The target is the HPr domain-containing protein from Collinsella.

Target sequence: MIKFQHLIEAEEGLHARPVADVAYTLNKCSSDVQITFNGKTASGRDLMEMLGLNANKGDLIDVLIVGGNEEETKEALLKVLP

Starting nanobody, numbered sequentially rather than by an antibody scheme: DVQLVESGGGLVQPGGSLRLSCAYSGSINSNIVVDWYRQAPGKERELVAGILHIVSTGADSTNYADSVKGRFTISRDSAKNTVYLQMNSLKPEDTAVYYCNALFFTTTGRDDYWGQGTQVTVSS

Computed backbone of the complex, before any changes:
Amino acid sequence: MIKFQHLIEAEEGLHARPVADVAYTLNKCSSDVQITFNGKTASGRDLMEMLGLNANKGDLIDVLIVGGNEEETKEALLKVLP
Amino acid sequence: DVQLVESGGGLVQPGGSLRLSCAYSGSINSNIVVDWYRQAPGKERELVAGILHIVSTGADSTNYADSVKGRFTISRDSAKNTVYLQMNSLKPEDTAVYYCNALFFTTTGRDDYWGQGTQVTVSS
Repeated sequence: MIKFQHLIEAEEGLHARPVADVAYTLNKCSSDVQITFNGKTASGRDLMEMLGLNANKGDLIDVLIVGGNEEETKEALLKVLP
Repeated sequence: DVQLVESGGGLVQPGGSLRLSCAYSGSINSNIVVDWYRQAPGKERELVAGILHIVSTGADSTNYADSVKGRFTISRDSAKNTVYLQMNSLKPEDTAVYYCNALFFTTTGRDDYWGQGTQVTVSS
């Protein structure tokens, strides 16, 4: 499994377009991805859970990647994380 | 084939208001993100506001650039397939061409469309 932290730098944070991009990207990947912020955990494929994290610019999120081609998933995910 | 039709731009005095519309056609059996961008002369295009509609739940989620929070409101009318940007308390620095961008997506497909832009000019 792969674990890392990501600092949100985009003005829109983890909302609307970034959440759409993450979910679409992960639906093409073989790994399960969980994102945790402020004690809340969301599946990266679940639009409502991701929106519910309320992660904004300047927030540090925890990313967990499990199963499948984990390195490919991390590479793809880093291209779309805000 | 989806078409985006922007409207509502114009000339307005500082402190005034305008409402931009982005009407889209075609299938809406997918999730949709509608973003408003703006570009002033000599500047890079910047995000103004966005709205995500989740078709499975009917939920909408909005976000705003810091420079427009409290002044601009993005909303969606599901009956008309139209997204609005209500712009209040307009300032000269809001002068730009405003572009509507629509992303339609499902688990397996995505399509991205741009409008042609509408000019907003805030001047006394």

Every structure and binding outcome described here was computed, not measured in an experiment.

## Trial 1: Arg110→Met

Arg110, in the nanobody's CDR3, formed a salt bridge with target Asp21 and lay against target Tyr24, but it also sat near the positive charge of target Arg17. With methionine there, predicted binding was essentially unchanged, and the starting design remained the baseline. Met110 kept only the Tyr24 contact. Losing an attraction and a repulsion together may have roughly cancelled out.

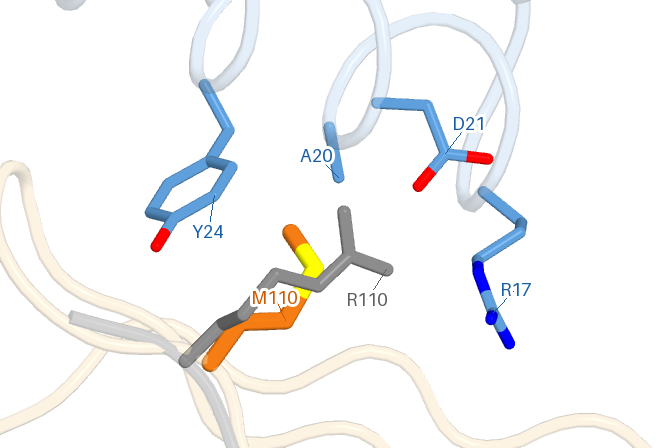
Arg110→Met, with the old side chain in gray, the new one in orange, and target Arg17, Ala20, Asp21 and Tyr24 in blue. In every panel, a dashed line is a polar contact in that particular model; the description keeps to bonds found in a majority of the models.

## Trial 2: Gly109→Thr

Gly109 in CDR3 only grazed target Tyr24. Threonine was predicted to boost binding, so the mutation entered the baseline. Thr109 made the same marginal contact, which leaves the gain unexplained by the interface. One possibility is that replacing a flexible glycine steadied the loop.

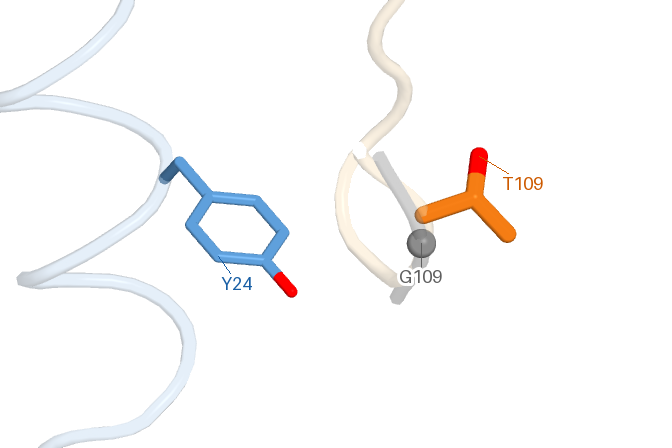
Gly109→Thr beside target Tyr24.

## Trial 3: Asp112→Glu

Asp112, further along CDR3, made a salt bridge with target Arg17. Predicted affinity rose with glutamate, and this mutation was carried forward too. Glu112 paired with the same arginine. Its extra methylene may have let the carboxylate approach at a more comfortable distance or angle.

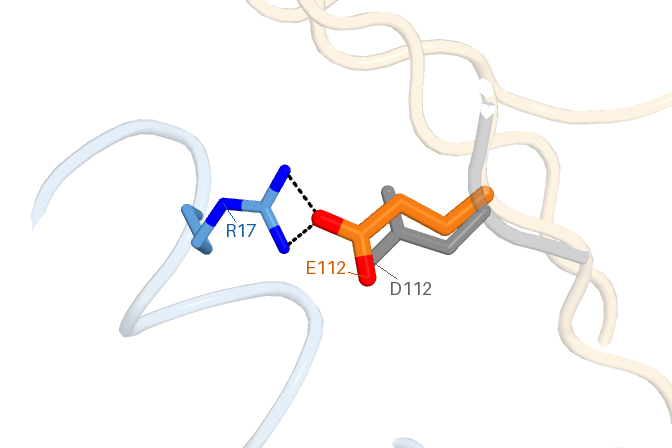
Asp112→Glu with target Arg17.

## Trial 4: Thr108→Tyr

Thr108 in CDR3 made only glancing contact with target Tyr24. The tyrosine variant was expected to be a weaker binder than the baseline and was dropped. Despite its size, Tyr108 still only skimmed Tyr24, so the ring brought no evident packing benefit. The contacts do not show why it did worse.

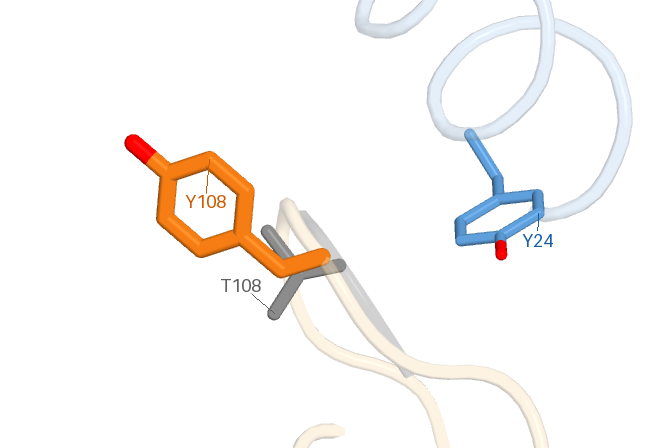
Thr108→Tyr near target Tyr24.

## Trial 5: Thr57→Val

Thr57 in CDR2 sat just within reach of target Met48. Valine, which swaps the hydroxyl for a methyl, sharply reduced predicted binding and was not kept. Val57 actually packed against Met48, so closer hydrophobic contact was not enough. The hydroxyl may have mattered for the loop's shape or solvation, although the target contacts cannot confirm that.

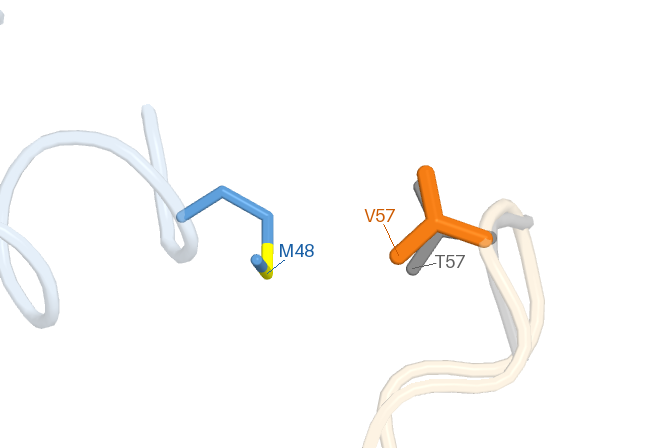
Thr57→Val next to target Met48.

## Trial 6: Ile54→Thr

Ile54 in CDR2 rested on Leu47 and Met48, two hydrophobic residues on a target helix. Predicted affinity fell steeply with threonine, and isoleucine stayed. Thr54 held on to target Leu47 but lost Met48. A smaller, more polar side chain probably covered this greasy patch less well.

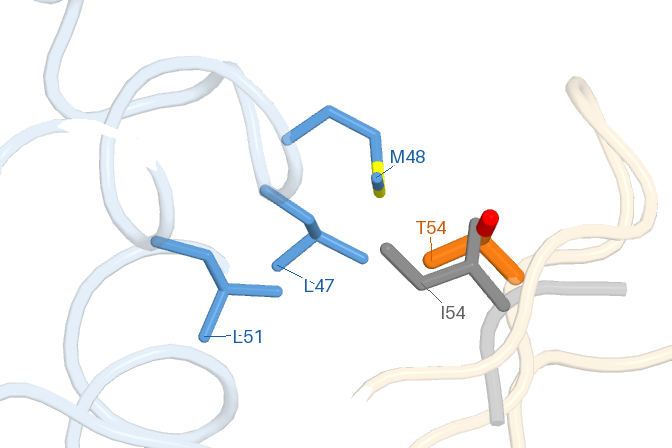
Ile54→Thr with target Leu47, Met48 and Leu51.

## Trial 7: Ile54→Asn

The same Ile54, spanning target Leu47 and Met48, was next changed to asparagine. This was predicted to diminish binding greatly, leaving the baseline as it was. Asn54 packed only against Met48. Binder Leu52 picked up target Leu47, but binder Ala59 and Ser61 lost their respective contacts with target Met48 and Leu51. The polar amide appears to have suited the patch poorly and disturbed its neighbours as well.

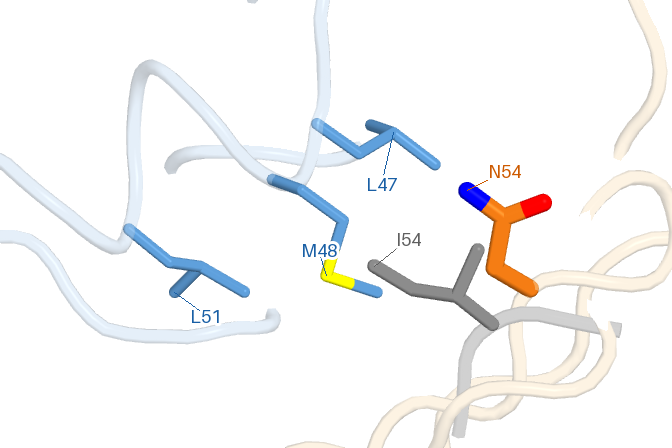
Ile54→Asn with target Leu47, Met48 and Leu51.

## Trial 8: Asn31→Gln

Asn31 in CDR1 brushed target Leu47. Lengthening it to glutamine gave what was expected to be a much weaker binder, so Asn31 was retained. Gln31 packed against that leucine, and the contacts offer no clear cause for the loss. Pushing an amide further onto a hydrophobic surface may have carried a desolvation cost.

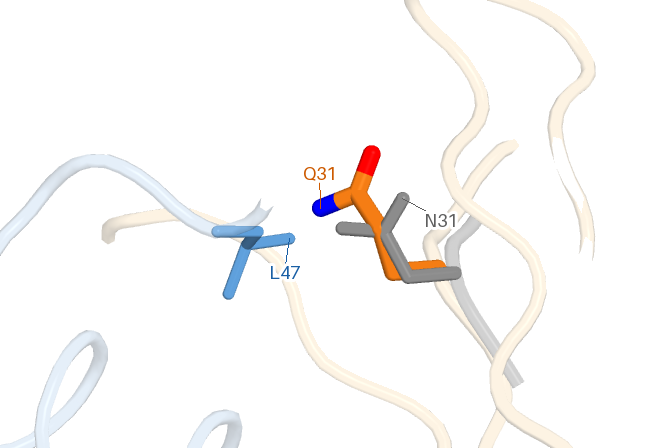
Asn31→Gln beside target Leu47.

## Trial 9: Asn101→Arg

Asn101 in CDR3 made a hydrogen bond to target Arg17. Predicted binding was greatly reduced with arginine, and the mutation was discarded. Arg101 pressed against Arg17, bringing two positive charges together, while binder Asp35 lost its salt bridge to that residue and binder Leu103 lost its packing there. Repulsion and crowding probably combined to disrupt the site around the target arginine.

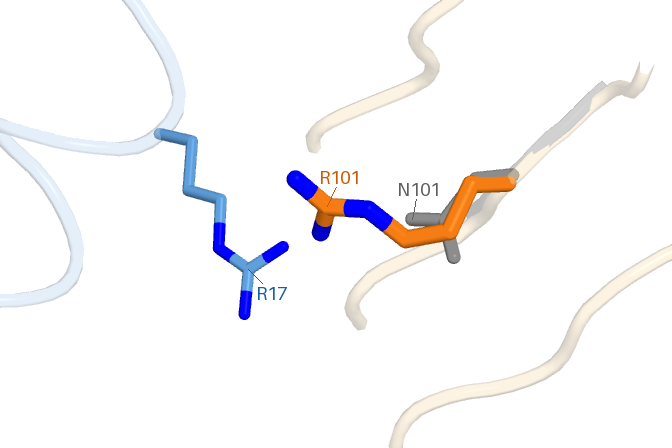
Asn101→Arg with target Arg17.

## Trial 10: Arg110→Thr

Binder Arg110 still bridged to target Asp21, leaned on Tyr24 and lay near Arg17. Threonine caused a large fall in predicted affinity and was not adopted. Thr110 kept only the Tyr24 contact, and the salt bridge from binder Asp35 to target Arg17 also disappeared.

Methionine had given up the Asp21 bridge without an evident penalty, so that loss alone is an unlikely explanation. A long, flexible side chain may fit here better than a short, branched one, though the two mutations were made on different baselines.

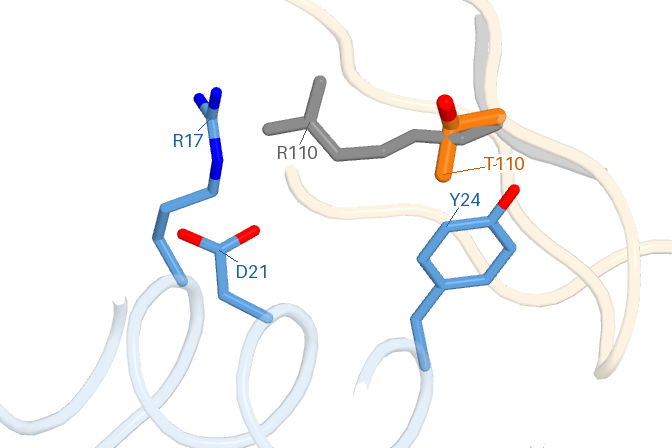
Arg110→Thr with target Arg17, Asp21 and Tyr24.

## Trial 11: Val33→Thr

Val33 in CDR1 nestled against target Ala16 and Arg17. The threonine variant was predicted to bind far more weakly, and valine stayed in the baseline. Thr33 made only faint contact with target Ala16, Arg17 and Ala20, and binder Asp35 again lost its bridge to Arg17. Because the two side chains are nearly the same shape, the added polarity is the likely cause.

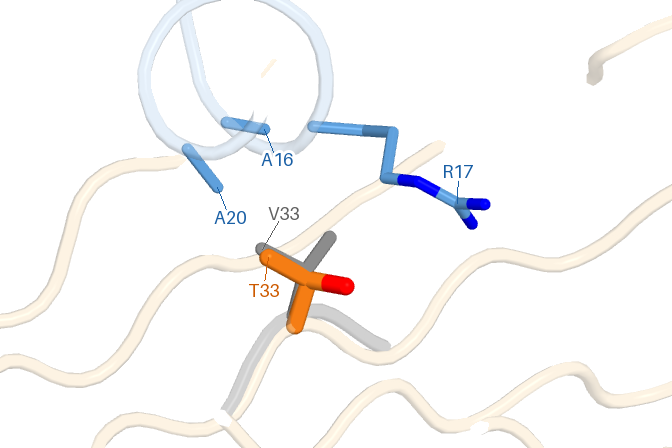
Val33→Thr with target Ala16, Arg17 and Ala20.

## Trial 12: Glu112→Leu

Binder Glu112, introduced in trial 3, was paired with target Arg17 in a salt bridge. Replacing it with leucine strongly diminished predicted binding, so the glutamate was kept. Leu112 scarcely reached the arginine. Both acids had formed the bridge, which suggests that negative charge was the main contribution of this position.

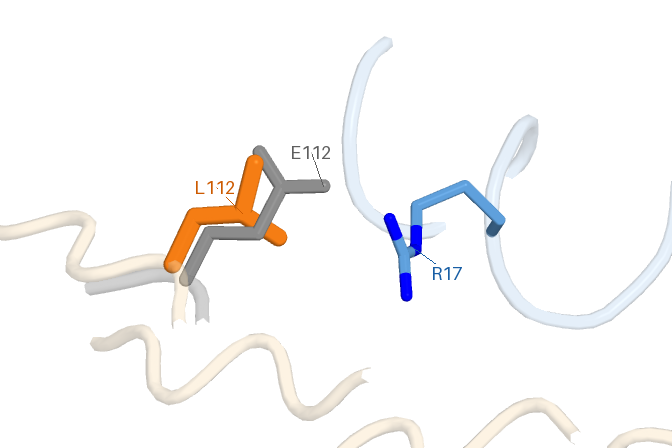
Glu112→Leu near target Arg17.

## Trial 13: Asp35→Tyr

Asp35 in CDR1 supplied the other salt bridge to target Arg17. With tyrosine, predicted affinity fell far below the baseline, and the variant was set aside. Tyr35 packed against target Ala16 and Arg17 and hydrogen-bonded to the Arg17 backbone. These new contacts apparently could not replace the charge pairing.

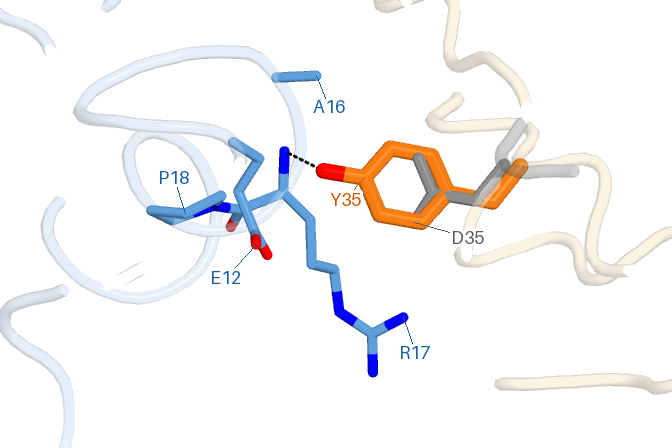
Asp35→Tyr with target Glu12, Ala16, Arg17 and Pro18.

## Trial 14: Thr106→Leu

Thr106 in CDR3 had only a tenuous contact with target Tyr24. Leucine reduced predicted binding and was not carried forward. Leu106 remained just as peripheral, so the contacts do not account for the result. An effect on loop conformation is possible.

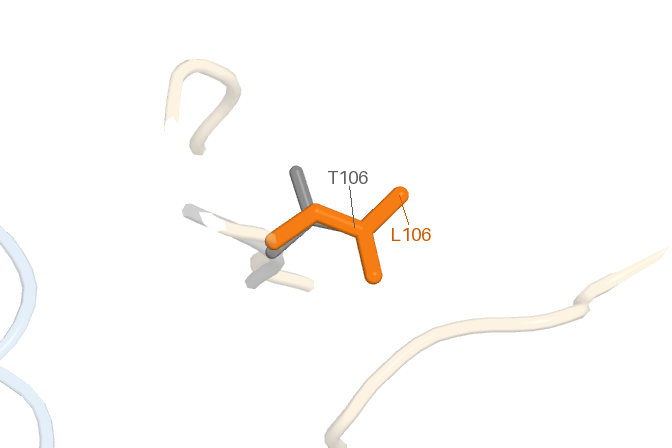
Thr106→Leu, with no target residue close enough to be drawn.

## Trial 15: Asp35→Glu

Binder Asp35, with its salt bridge to target Arg17, was this time changed to glutamate. Predicted binding improved, and the variant became the baseline. Glu35 kept the bridge and also packed against Arg17, while framework Asn63 gained a hydrogen bond to target Glu12. The longer acid came near the negative charge of Glu12 too, but the gains seem to have outweighed that repulsion. Unlike tyrosine, it added contact without giving up the charge.

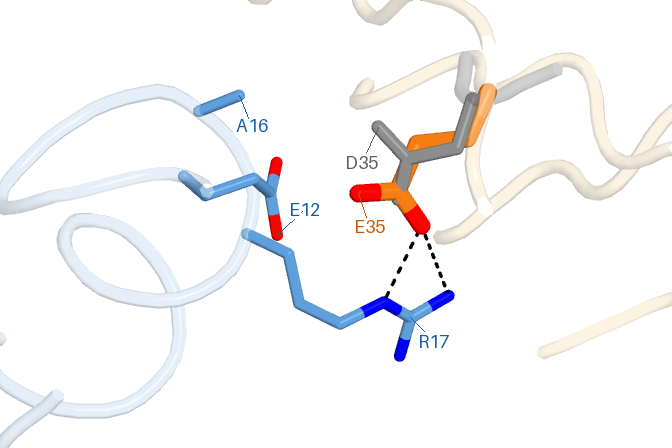
Asp35→Glu with target Glu12, Ala16 and Arg17.

## Trial 16: Ile54→Leu

Binder Ile54, seated on target Leu47 and Met48, was exchanged for its isomer leucine. The result was expected to be a far weaker binder, and the baseline stood. Leu54 touched both residues, yet binder Asn63 lost its hydrogen bond to target Glu12 and binder Thr107 lost its contact with target Asn27. Different branching may have shifted how the whole nanobody sat. Together with the threonine and asparagine results, this suggests that shape mattered here as well as hydrophobicity.

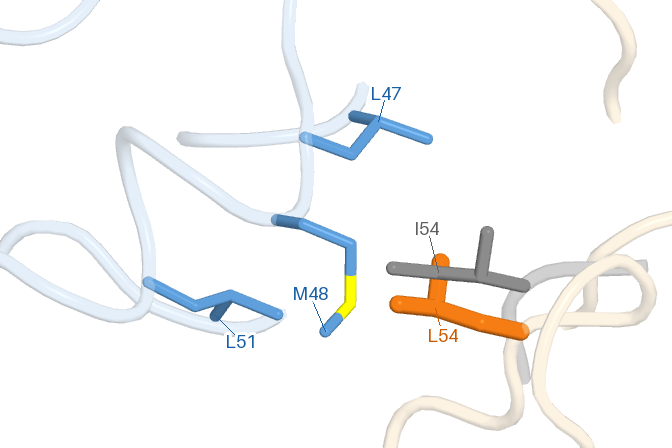
Ile54→Leu with target Leu47, Met48 and Leu51.

## Trial 17: Thr109→Phe

Binder Thr109, present since trial 2, lightly touched target Tyr24. Phenylalanine left predicted binding about the same, so threonine remained. Phe109 engaged Tyr24 no more closely. That such different side chains fared alike fits the idea that the earlier gain came from replacing glycine.

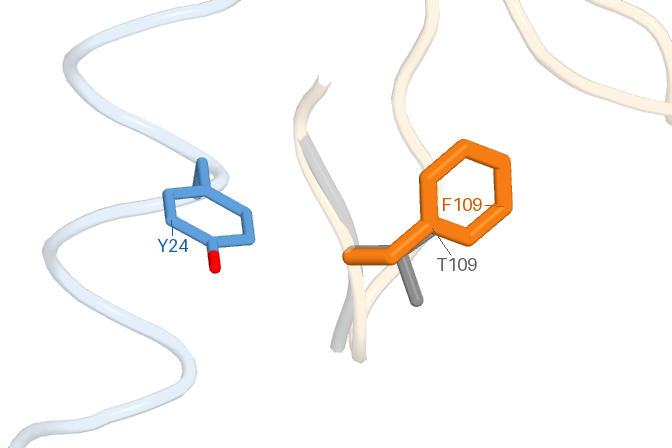
Thr109→Phe beside target Tyr24.

## Trial 18: Glu35→Lys

Binder Glu35 packed against target Arg17 and formed a salt bridge with it, while lying near target Glu12. Reversing the charge with lysine was predicted to diminish binding severely, and Glu35 was retained. The variant could not be placed reliably on the target, so its contacts are unknown. Most likely, an attraction to Arg17 had been replaced by repulsion.

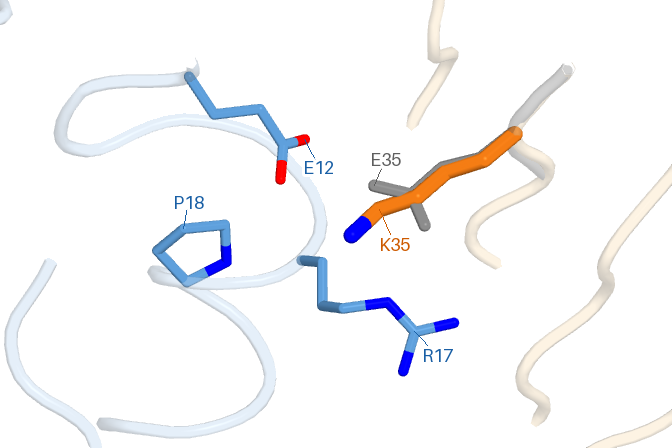
Glu35→Lys laid onto the earlier design's pose, with target Glu12, Arg17 and Pro18.

## The best design

The best design was the baseline from trial 15, carrying Asp35→Glu, Gly109→Thr and Asp112→Glu. It was expected to be a much stronger binder than the starting nanobody, and its interface was modelled with confidence.

Final sequence: DVQLVESGGGLVQPGGSLRLSCAYSGSINSNIVVEWYRQAPGKERELVAGILHIVSTGADSTNYADSVKGRFTISRDSAKNTVYLQMNSLKPEDTAVYYCNALFFTTTTRDEYWGQGTQVTVSS

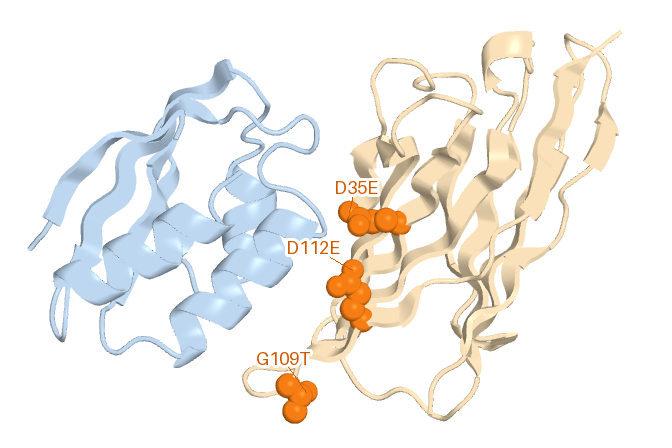
The whole final complex, with the target in pale blue, the nanobody in pale orange and the side chains that differ from the start as orange spheres.

## What the predictions favored

The predictions favored an acidic, closely fitted site around target Arg17. Glutamate did better than aspartate at binder positions 35 and 112, supported by a hydrogen bond from Asn101 and nonpolar packing from Val33. On the target's hydrophobic patch of Leu47, Met48 and Leu51, they favored isoleucine at binder position 54, with binder Leu52, Ala59, Ser61 and Phe105 providing further contacts that were not tested by mutation.

Near target Tyr24 there was more latitude. Binder position 110 accepted the long side chains of arginine and methionine, and position 109 accepted threonine or phenylalanine.

The changes to avoid, by these predictions, were removing either acid, adding positive charge beside target Arg17, making binder position 33 or 54 polar, altering the branching at 54, and shortening 110 to threonine. Binder Asn31, Thr57, Thr106 and Thr108 hardly met the target, yet each was favored over the larger or more hydrophobic replacement tried.